# Mutating a nanobody against a Parvularcula marina ATPase

The target is an ATPase from Parvularcula marina, possibly a single domain: MTRLIPALCAAALMTATAQAEVVSSSSARMVLTQEHESTLSKADLWAKLIEPKEWWLHSFSGDPGHMTLELEAGGVWREDWEGGSVTHGHIMAVMHGEMLRLHAPFGPMQEMGLATSLTLSVGEKEGGGSILKMDFVANGAEGSGLTELAPAVDFVWDEALTKLVTDKD

The starting nanobody, numbered sequentially along its chain: EVQLVESGGGLVQPGGSLRLSCAASGFTFKYYRMSWVRQAPGKGLEWVSYIYSVINSINYADSVKGRFTISRDNSKNTLYLQMNSLRAEDTASYYCARSSFFSPALDVWGQGTLVTVSS

Computed backbone of the complex, before any changes:
């Protein structure tokens, strides 16, 4: 009647981690998806999301405080400093408290002339807290090297969104 | 801890060659743009070259084109600068530096390695 109790192995699988994936890629196209869990409430996660200076790791000027986000369709995520300015992305859609979509050819994707769609969505997580979903699509000409680029883009977004979902700096 | 450590500097005669190395640790090396920057004695910083192998982007300052070759080995987390046809004007401390994929700002620097080109 003595059954083994292998309960100890199951506890190690309870730690939630980010899910980051290159769904598909070619020389001309990449499709990425990520899912990040947070202990923040949905409302608090949204409040942090719309303040990119608090979590975006790749300030063009070197100072995140130079970033602003005009939160409306046609608004811009931009950075301004003494030496210049940059548009990181243009807002295509906002569903307040729910979803932000941008044309966002961050970094070298801008000079490569890529057409992009970045969608960031927040929701309530089962069991408490919240979840952030990221969907990213980029299209370019044949020979743009997007198969090689996709893992780097996925990595950089994973790093930045991990900071976003963390309830402290 | 993110670190960059340069080596391979030394004394060389004009027309000679040297190969600089930069050992990187503490970050995912292959996803970062890497640069060489130099500072001649008593002078300001001068950008030399960068490499970002993910998009096959390599560029050189005009002063070194055709003489210097930047390369990297992502399996060894090492950046290289092959310097040929060295001139007295190439005398400088050479720094390895990193920039993020999405930003031209150099955020991590090595300690530098001294190259002296002298008869």
């Amino acid at each position: 009647m003595t059954r083994l109790i292998p309960a100890l192995c199951a506890a190690a699988l309870m730690t939630a981690t980010a899910q980051a994936e290159v769904v598909s890629s070619s020389s001309a196209r990449m499709v990425l998806t990520q899912e990040h869990e947070s202990t923040l409430s949905k409302a608090d996660l949204w409040a942090k999301l719309i303040e990119p200076k608090e979590w975006w790791l790749h300030s063009f000027s070197g100072d995140p405080g130079h970033m602003t986000l005009e939160l409306e369709a046609g608004g811009v995520w931009r950075e301004d400093w003494e030496g210049g300015s940059v548009t990181h992305g243009h807002i295509m859609a906002v569903m307040h408290g729910e979803m932000l979509r941008l044309h966002a050819p961050f970094g070298p994707m801008q000079e490569m002339g890529l057409a992009t769609s970045l969608t960031l969505s927040v929701g309530e997580k089962e069991g408490g807290g919240s979840i952030l979903k990221m969907d990213f699509v980029a299209n370019g000409a044949e020979g743009s090297g997007l198969t090689e680029l996709a893992p780097a883009v996925d990595f950089v977004w994973d790093e930045a969104l991990t900071k976003l979902v963390t309830d402290k700096d | 801890e993110v670190q960059l450590v340069e080596s391979g500097g030394g004394l060389v005669q004009p027309g000679g060659s040297l190969r600089l190395s930069c050992a990187a640790s503490g970050f995912t090396f292959k996803y970062y743009r890497m640069s060489w920057v130099r500072q001649a004695p008593g002078k300001g910083l001068e950008w030399v070259s960068y490499i970002y192998s993910v998009i096959n982007s390599i560029n050189y300052a005009d002063s070194v084109k055709g003489r210097f070759t930047i390369s990297r080995d992502n399996s060894k987390n090492t950046l290289y600068l092959q310097m040929n046809s060295l001139r007295a004007e190439d005398t400088a401390s050479y720094y390895c530096a990193r920039s993020s994929f999405f930003s031209p700002a150099l955020d991590v620097w090595g300690q530098g390695t001294l190259v002296t080109v002298s008869s």

Every structure and binding outcome here comes from computation, not measurement.

## Round 1: Y31H and Y32R

What happens when two CDR1 tyrosines become histidine and arginine? Y31 rests against target P151 and A152, while Y32 grazes target F155.

The pair is predicted to impair binding and is dropped. No reliable pose emerges, but more polar side chains may suit this nonpolar stretch of helix poorly.

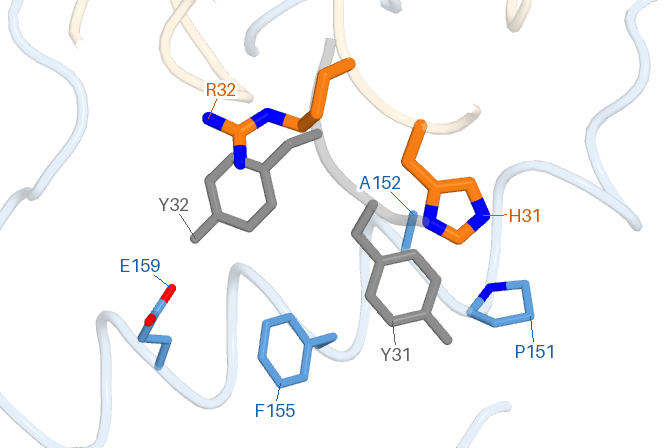
Y31H and Y32R (old side chains gray, new ones orange) are shown with target P151, A152, F155 and E159 (blue). These views use one predicted model apiece and draw its polar contacts as dashes; the text goes by what most predictions agree on, which may be fewer bonds.

## Round 2: Y31F, Y32Q and F101T

What if those tyrosines become phenylalanine and glutamine, while threonine replaces F101? This CDR3 residue lies against target P108, L149, V153 and V156.

The variant is predicted to bind more weakly and is set aside. Its placement is uncertain. Removing two aromatic rings may cost hydrophobic contact, though no single mutation can be blamed.

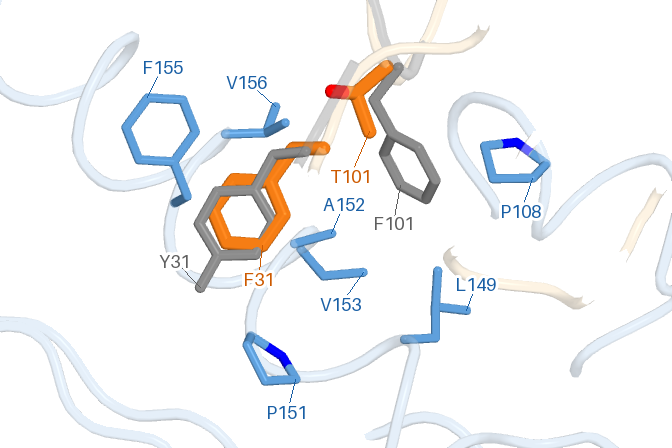
F101T and Y31F are shown with target residues including P108, L149, P151 and V156.

## Round 3: T28S and V54L

Do two conservative swaps matter? T28 in CDR1 has no stable target contact, and V54 in CDR2 touches target L149.

Predicted binding is about the same, so the current lead stays. Neither new residue holds a steady contact, and binder F102 loses target P108, suggesting some tolerance in this packing.

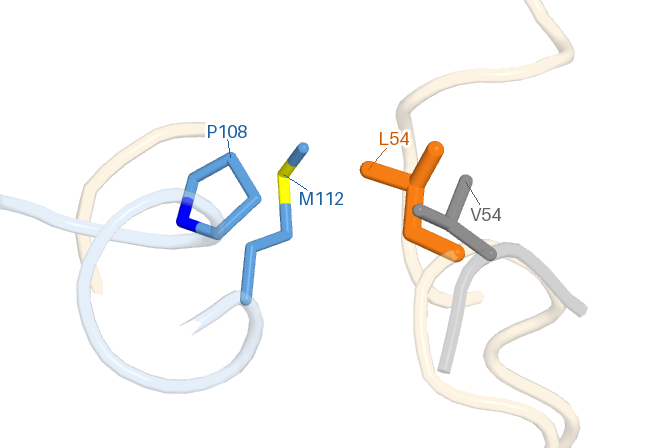
V54L is shown with target P108 and M112, with the old binder overlaid on the new pose.

## Round 4: Y32W

What does a larger ring do where Y32 skims target F155?

It leaves predicted binding essentially unchanged and is not kept. Tryptophan also only skims F155, so its extra surface apparently goes unused. Elsewhere, binder F101 loses target V156, and binder F102 loses target P108.

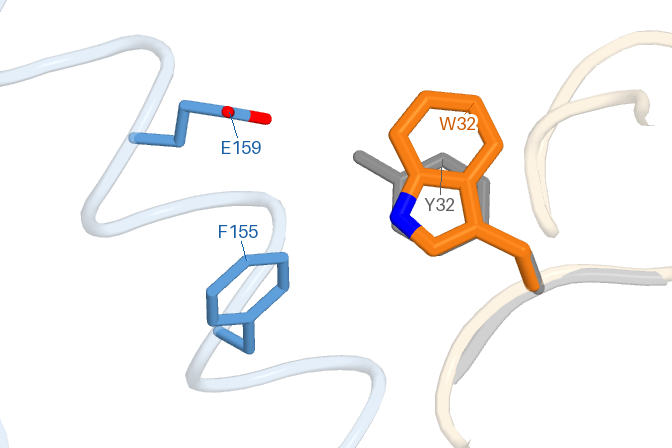
Y32W is shown with target F155 and E159.

## Round 5: Y31A, S100P and F102V

What follows from removing two rings and adding a proline? Y31 meets target P151 and A152. In CDR3, S100 hydrogen-bonds to target H58, and F102 nestles among target W56, H58, F106, G107, P108, M109 and V156.

Little change in binding is predicted, and the current lead stands. The pose shifts: A31 meets target F155, P100 brushes target H58 and S59, and V102 contacts target H58, F60, H88, F106 and G107. Binder S103 loses its hydrogen bond to the target's S59 backbone. However, binder N56 gains one to the target's S144 backbone and binder F101 reaches target H58, which may offset the losses.

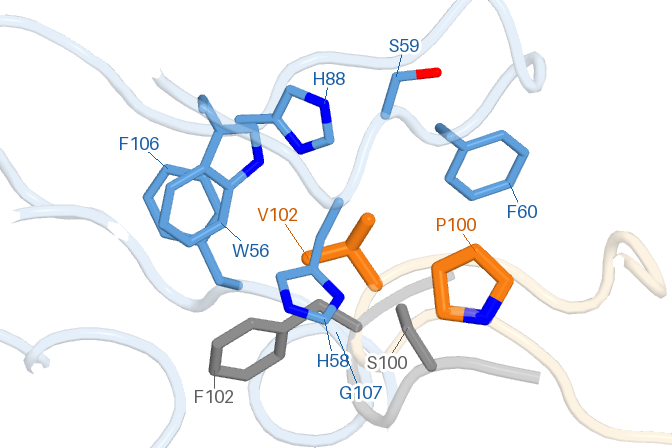
F102V and S100P are shown with target residues including H58, F60, H88 and F106.

## Round 6: Y32R

How does arginine fare alone in place of Y32, which lightly touches target F155?

It is predicted to impair binding and is discarded. There is no dependable pose, but a charge may be unwelcome beside this hydrophobic ring, where tryptophan is tolerated. This mutation could account for round 1.

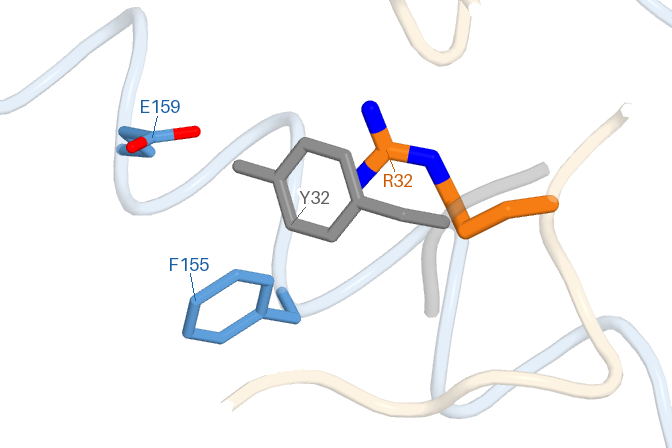
Y32R is shown with target F155 and E159.

## Round 7: S103D

What if aspartate replaces S103, a CDR3 serine that hydrogen-bonds to the target's S59 backbone and leans on target F60?

The design is predicted to bind more weakly, so serine stays. The complex cannot be modelled confidently. Aspartate is larger, charged and normally unable to donate a side-chain hydrogen bond, any of which could disturb this contact.

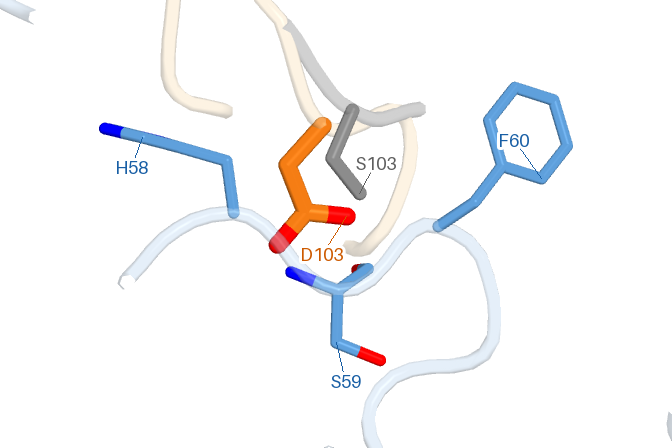
S103D is shown with target H58, S59 and F60.

## Round 8: P104A

Does it matter if P104, sitting against target F60, becomes alanine?

Predicted binding holds about level, and proline is retained. Alanine still reaches F60, suggesting that a small nonpolar side chain suffices without proline's rigid ring.

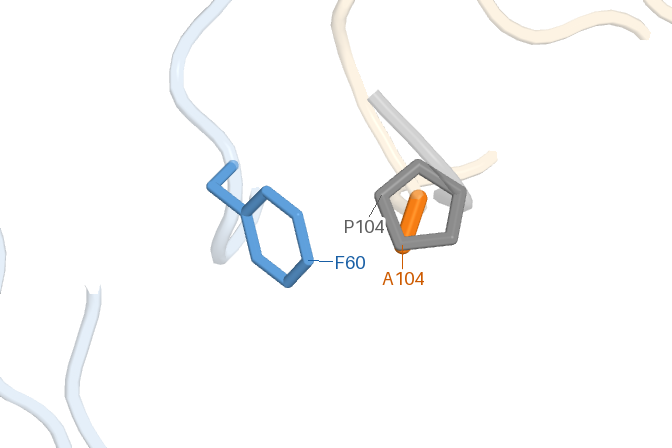
P104A is shown with target F60.

## Round 9: Y31G and S100N

What happens when glycine replaces the ring facing target P151 and A152, and asparagine replaces the serine bonded to target H58?

Together they are predicted to impair binding, and neither is kept. No trustworthy pose explains why. Glycine may loosen CDR1, or asparagine may fit poorly, although round 5 shows that both positions can accept some changes.

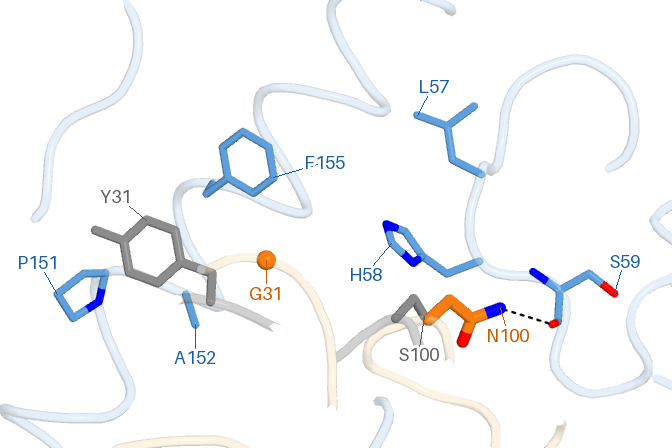
S100N and Y31G are shown with target residues including H58, P151 and A152.

## Round 10: I55W

How does tryptophan compare with I55, a CDR2 residue touching target M112?

The two are predicted to bind about equally, leaving the current lead in place. W55 keeps M112 and adds target P108 and L149, so wider hydrophobic coverage alone appears insufficient.

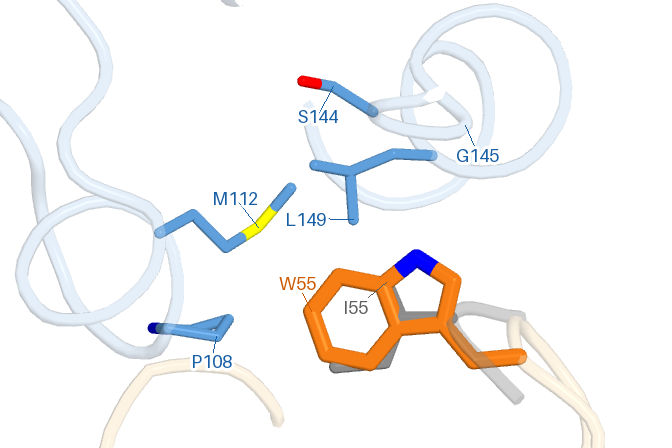
I55W is shown with target residues including P108, M112 and L149.

## Round 11: S103L

What does leucine do in place of the serine that touches target F60 and bonds to the target's S59 backbone?

This mutation is predicted to impair binding and is rejected. No clear pose results. As with aspartate, added bulk or loss of the hydroxyl is a plausible cause.

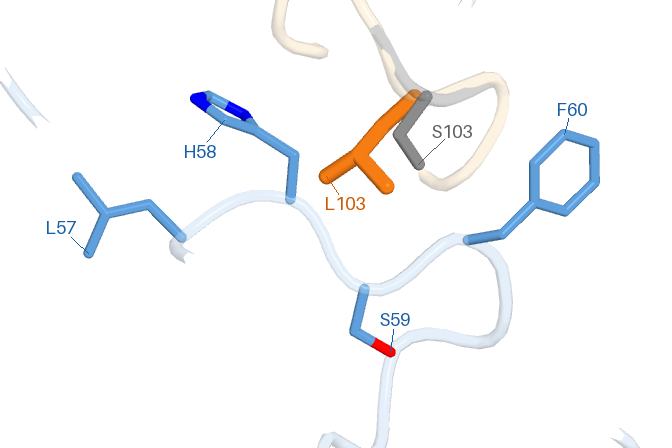
S103L is shown with target L57, H58, S59 and F60.

## Round 12: V54E, F102Y and S103V

What if three contact points change together? V54 touches target L149, F102 occupies the pocket around target W56 and F106, and S103 meets target S59 and F60.

The combination is predicted to bind more weakly and is abandoned. It has no convincing pose. Losing serine would fit rounds 7 and 11, but a charge beside L149 or a hydroxyl in the largely nonpolar pocket could also contribute.

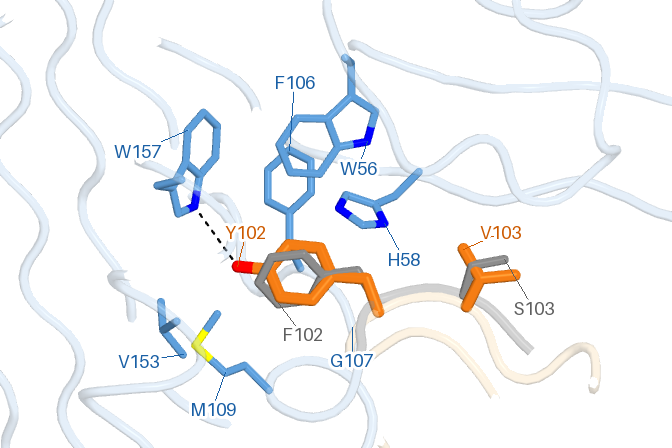
F102Y and S103V are shown with target residues including W56, H58, F106 and M109.

## Round 13: I55L

Does it matter if the isoleucine against target M112 becomes its isomer, leucine?

The swap is predicted to improve binding and gives the new current lead. L55 trades M112 for target P108 and L149. Binder V54 gains target A152, while binder F102 gains target V153 and loses P108. Since tryptophan also reaches P108 and L149 without benefit, leucine's advantage may lie in how its shape lets neighbouring residues settle.

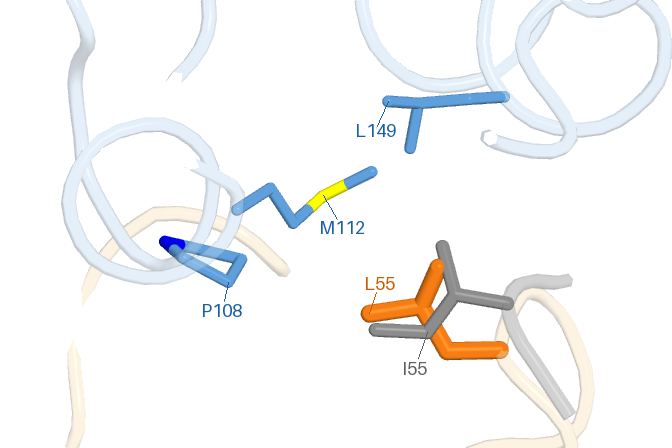
I55L is shown with target P108, M112 and L149.

## Round 14: A105N

What happens when asparagine replaces A105, a CDR3 residue just within reach of target S59, F60 and G62?

The design is predicted to bind more tightly, so N105 joins L55 in the current lead. It adds only a faint contact with target S61, too little to explain the gain clearly.

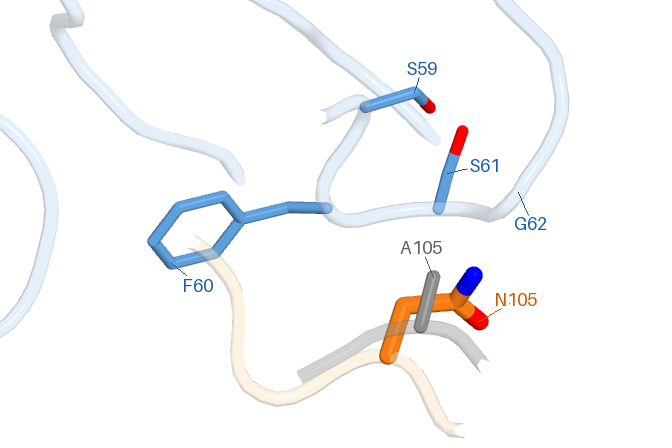
A105N is shown with target S59, F60, S61 and G62.

## Round 15: Y31F and F101L

What if Y31 loses its hydroxyl and F101 becomes leucine? In the current lead, Y31 meets target P151, A152 and F155, and F101 meets target P108 and L149.

The pair is predicted to improve binding, and both carry forward. F31 keeps the same partners, while L101 adds target A152 and V153. Leucine may fit the helix better while staying hydrophobic, unlike threonine in round 2, but neither mutation is tested alone.

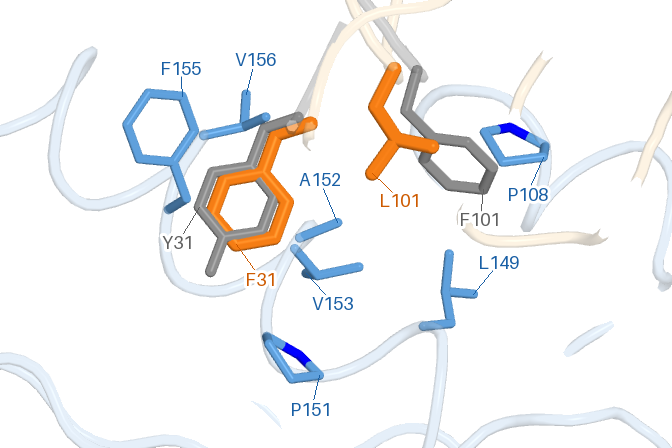
F101L and Y31F are shown with target residues including L149, A152, V153 and F155.

## Round 16: T28P, Y52S and N105V

What comes of one mutation in each CDR? T28 now rests on target F155, Y52 grazes target A152, and N105 brushes target S59, F60 and G62.

This variant is predicted to bind more tightly and becomes the current lead. P28 keeps F155, S52 has no lasting contact, and V105 settles against G62. Binder L55 and L101 both lose target L149, and L101 also loses A152. Proline may stiffen CDR1 and valine may fit the target loop more snugly, but their contributions cannot be separated from that of Y52S.

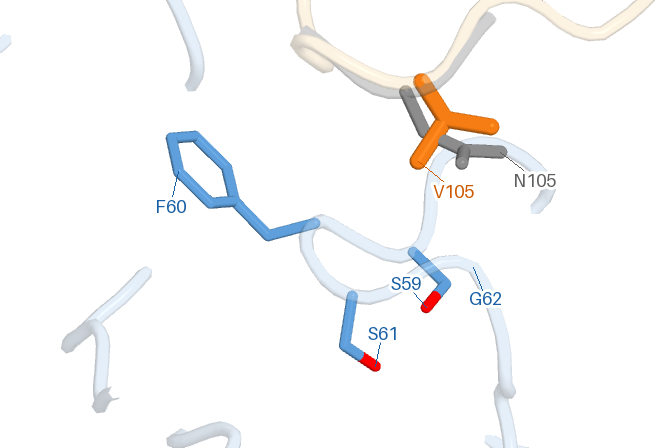
N105V is shown with target S59, F60, S61 and G62.

## Which design comes out best?

The round 16 design, carrying T28P, Y31F, Y52S, I55L, F101L and A105V, is predicted to bind far more tightly than the start, with moderate confidence in its modelled interface.

Its sequence: EVQLVESGGGLVQPGGSLRLSCAASGFPFKFYRMSWVRQAPGKGLEWVSYISSVLNSINYADSVKGRFTISRDNSKNTLYLQMNSLRAEDTASYYCARSSLFSPVLDVWGQGTLVTVSS

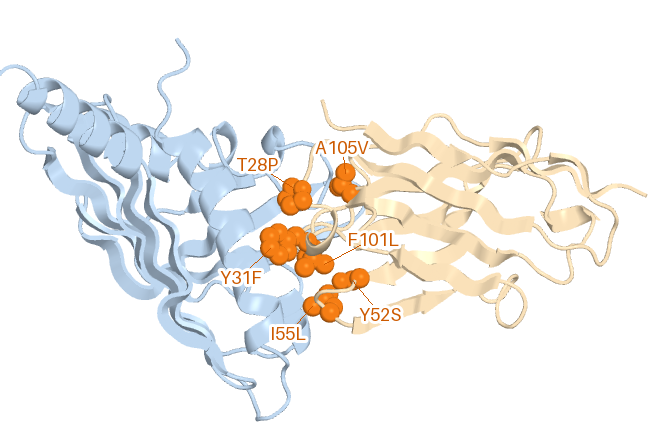
The final complex shows the target in pale blue and the binder in pale orange, with mutated side chains as orange spheres.

## What does this target want from a binder?

The predictions favor nonpolar side chains against the target's helices. Binder P28, F31 and Y32 gather around target F155, V54 meets target L149 and A152, and L55 meets target P108. Binder F102 makes the broadest contact, in the pocket around target W56 and F106, although valine is tolerated there in a shifted triple mutant. Leucine at binder position 101 is favored alongside F31, but is not a main contact in the final model.

Along the target's H58–G62 loop, the predictions favor compact binder residues: hydrogen-bonding serines at 100 and 103, proline or alanine at 104, and asparagine or valine at 105, the latter tested only in combination.

They argue against arginine at binder position 32 and aspartate or leucine at 103, while tryptophan at 32 or 55 brings no predicted gain.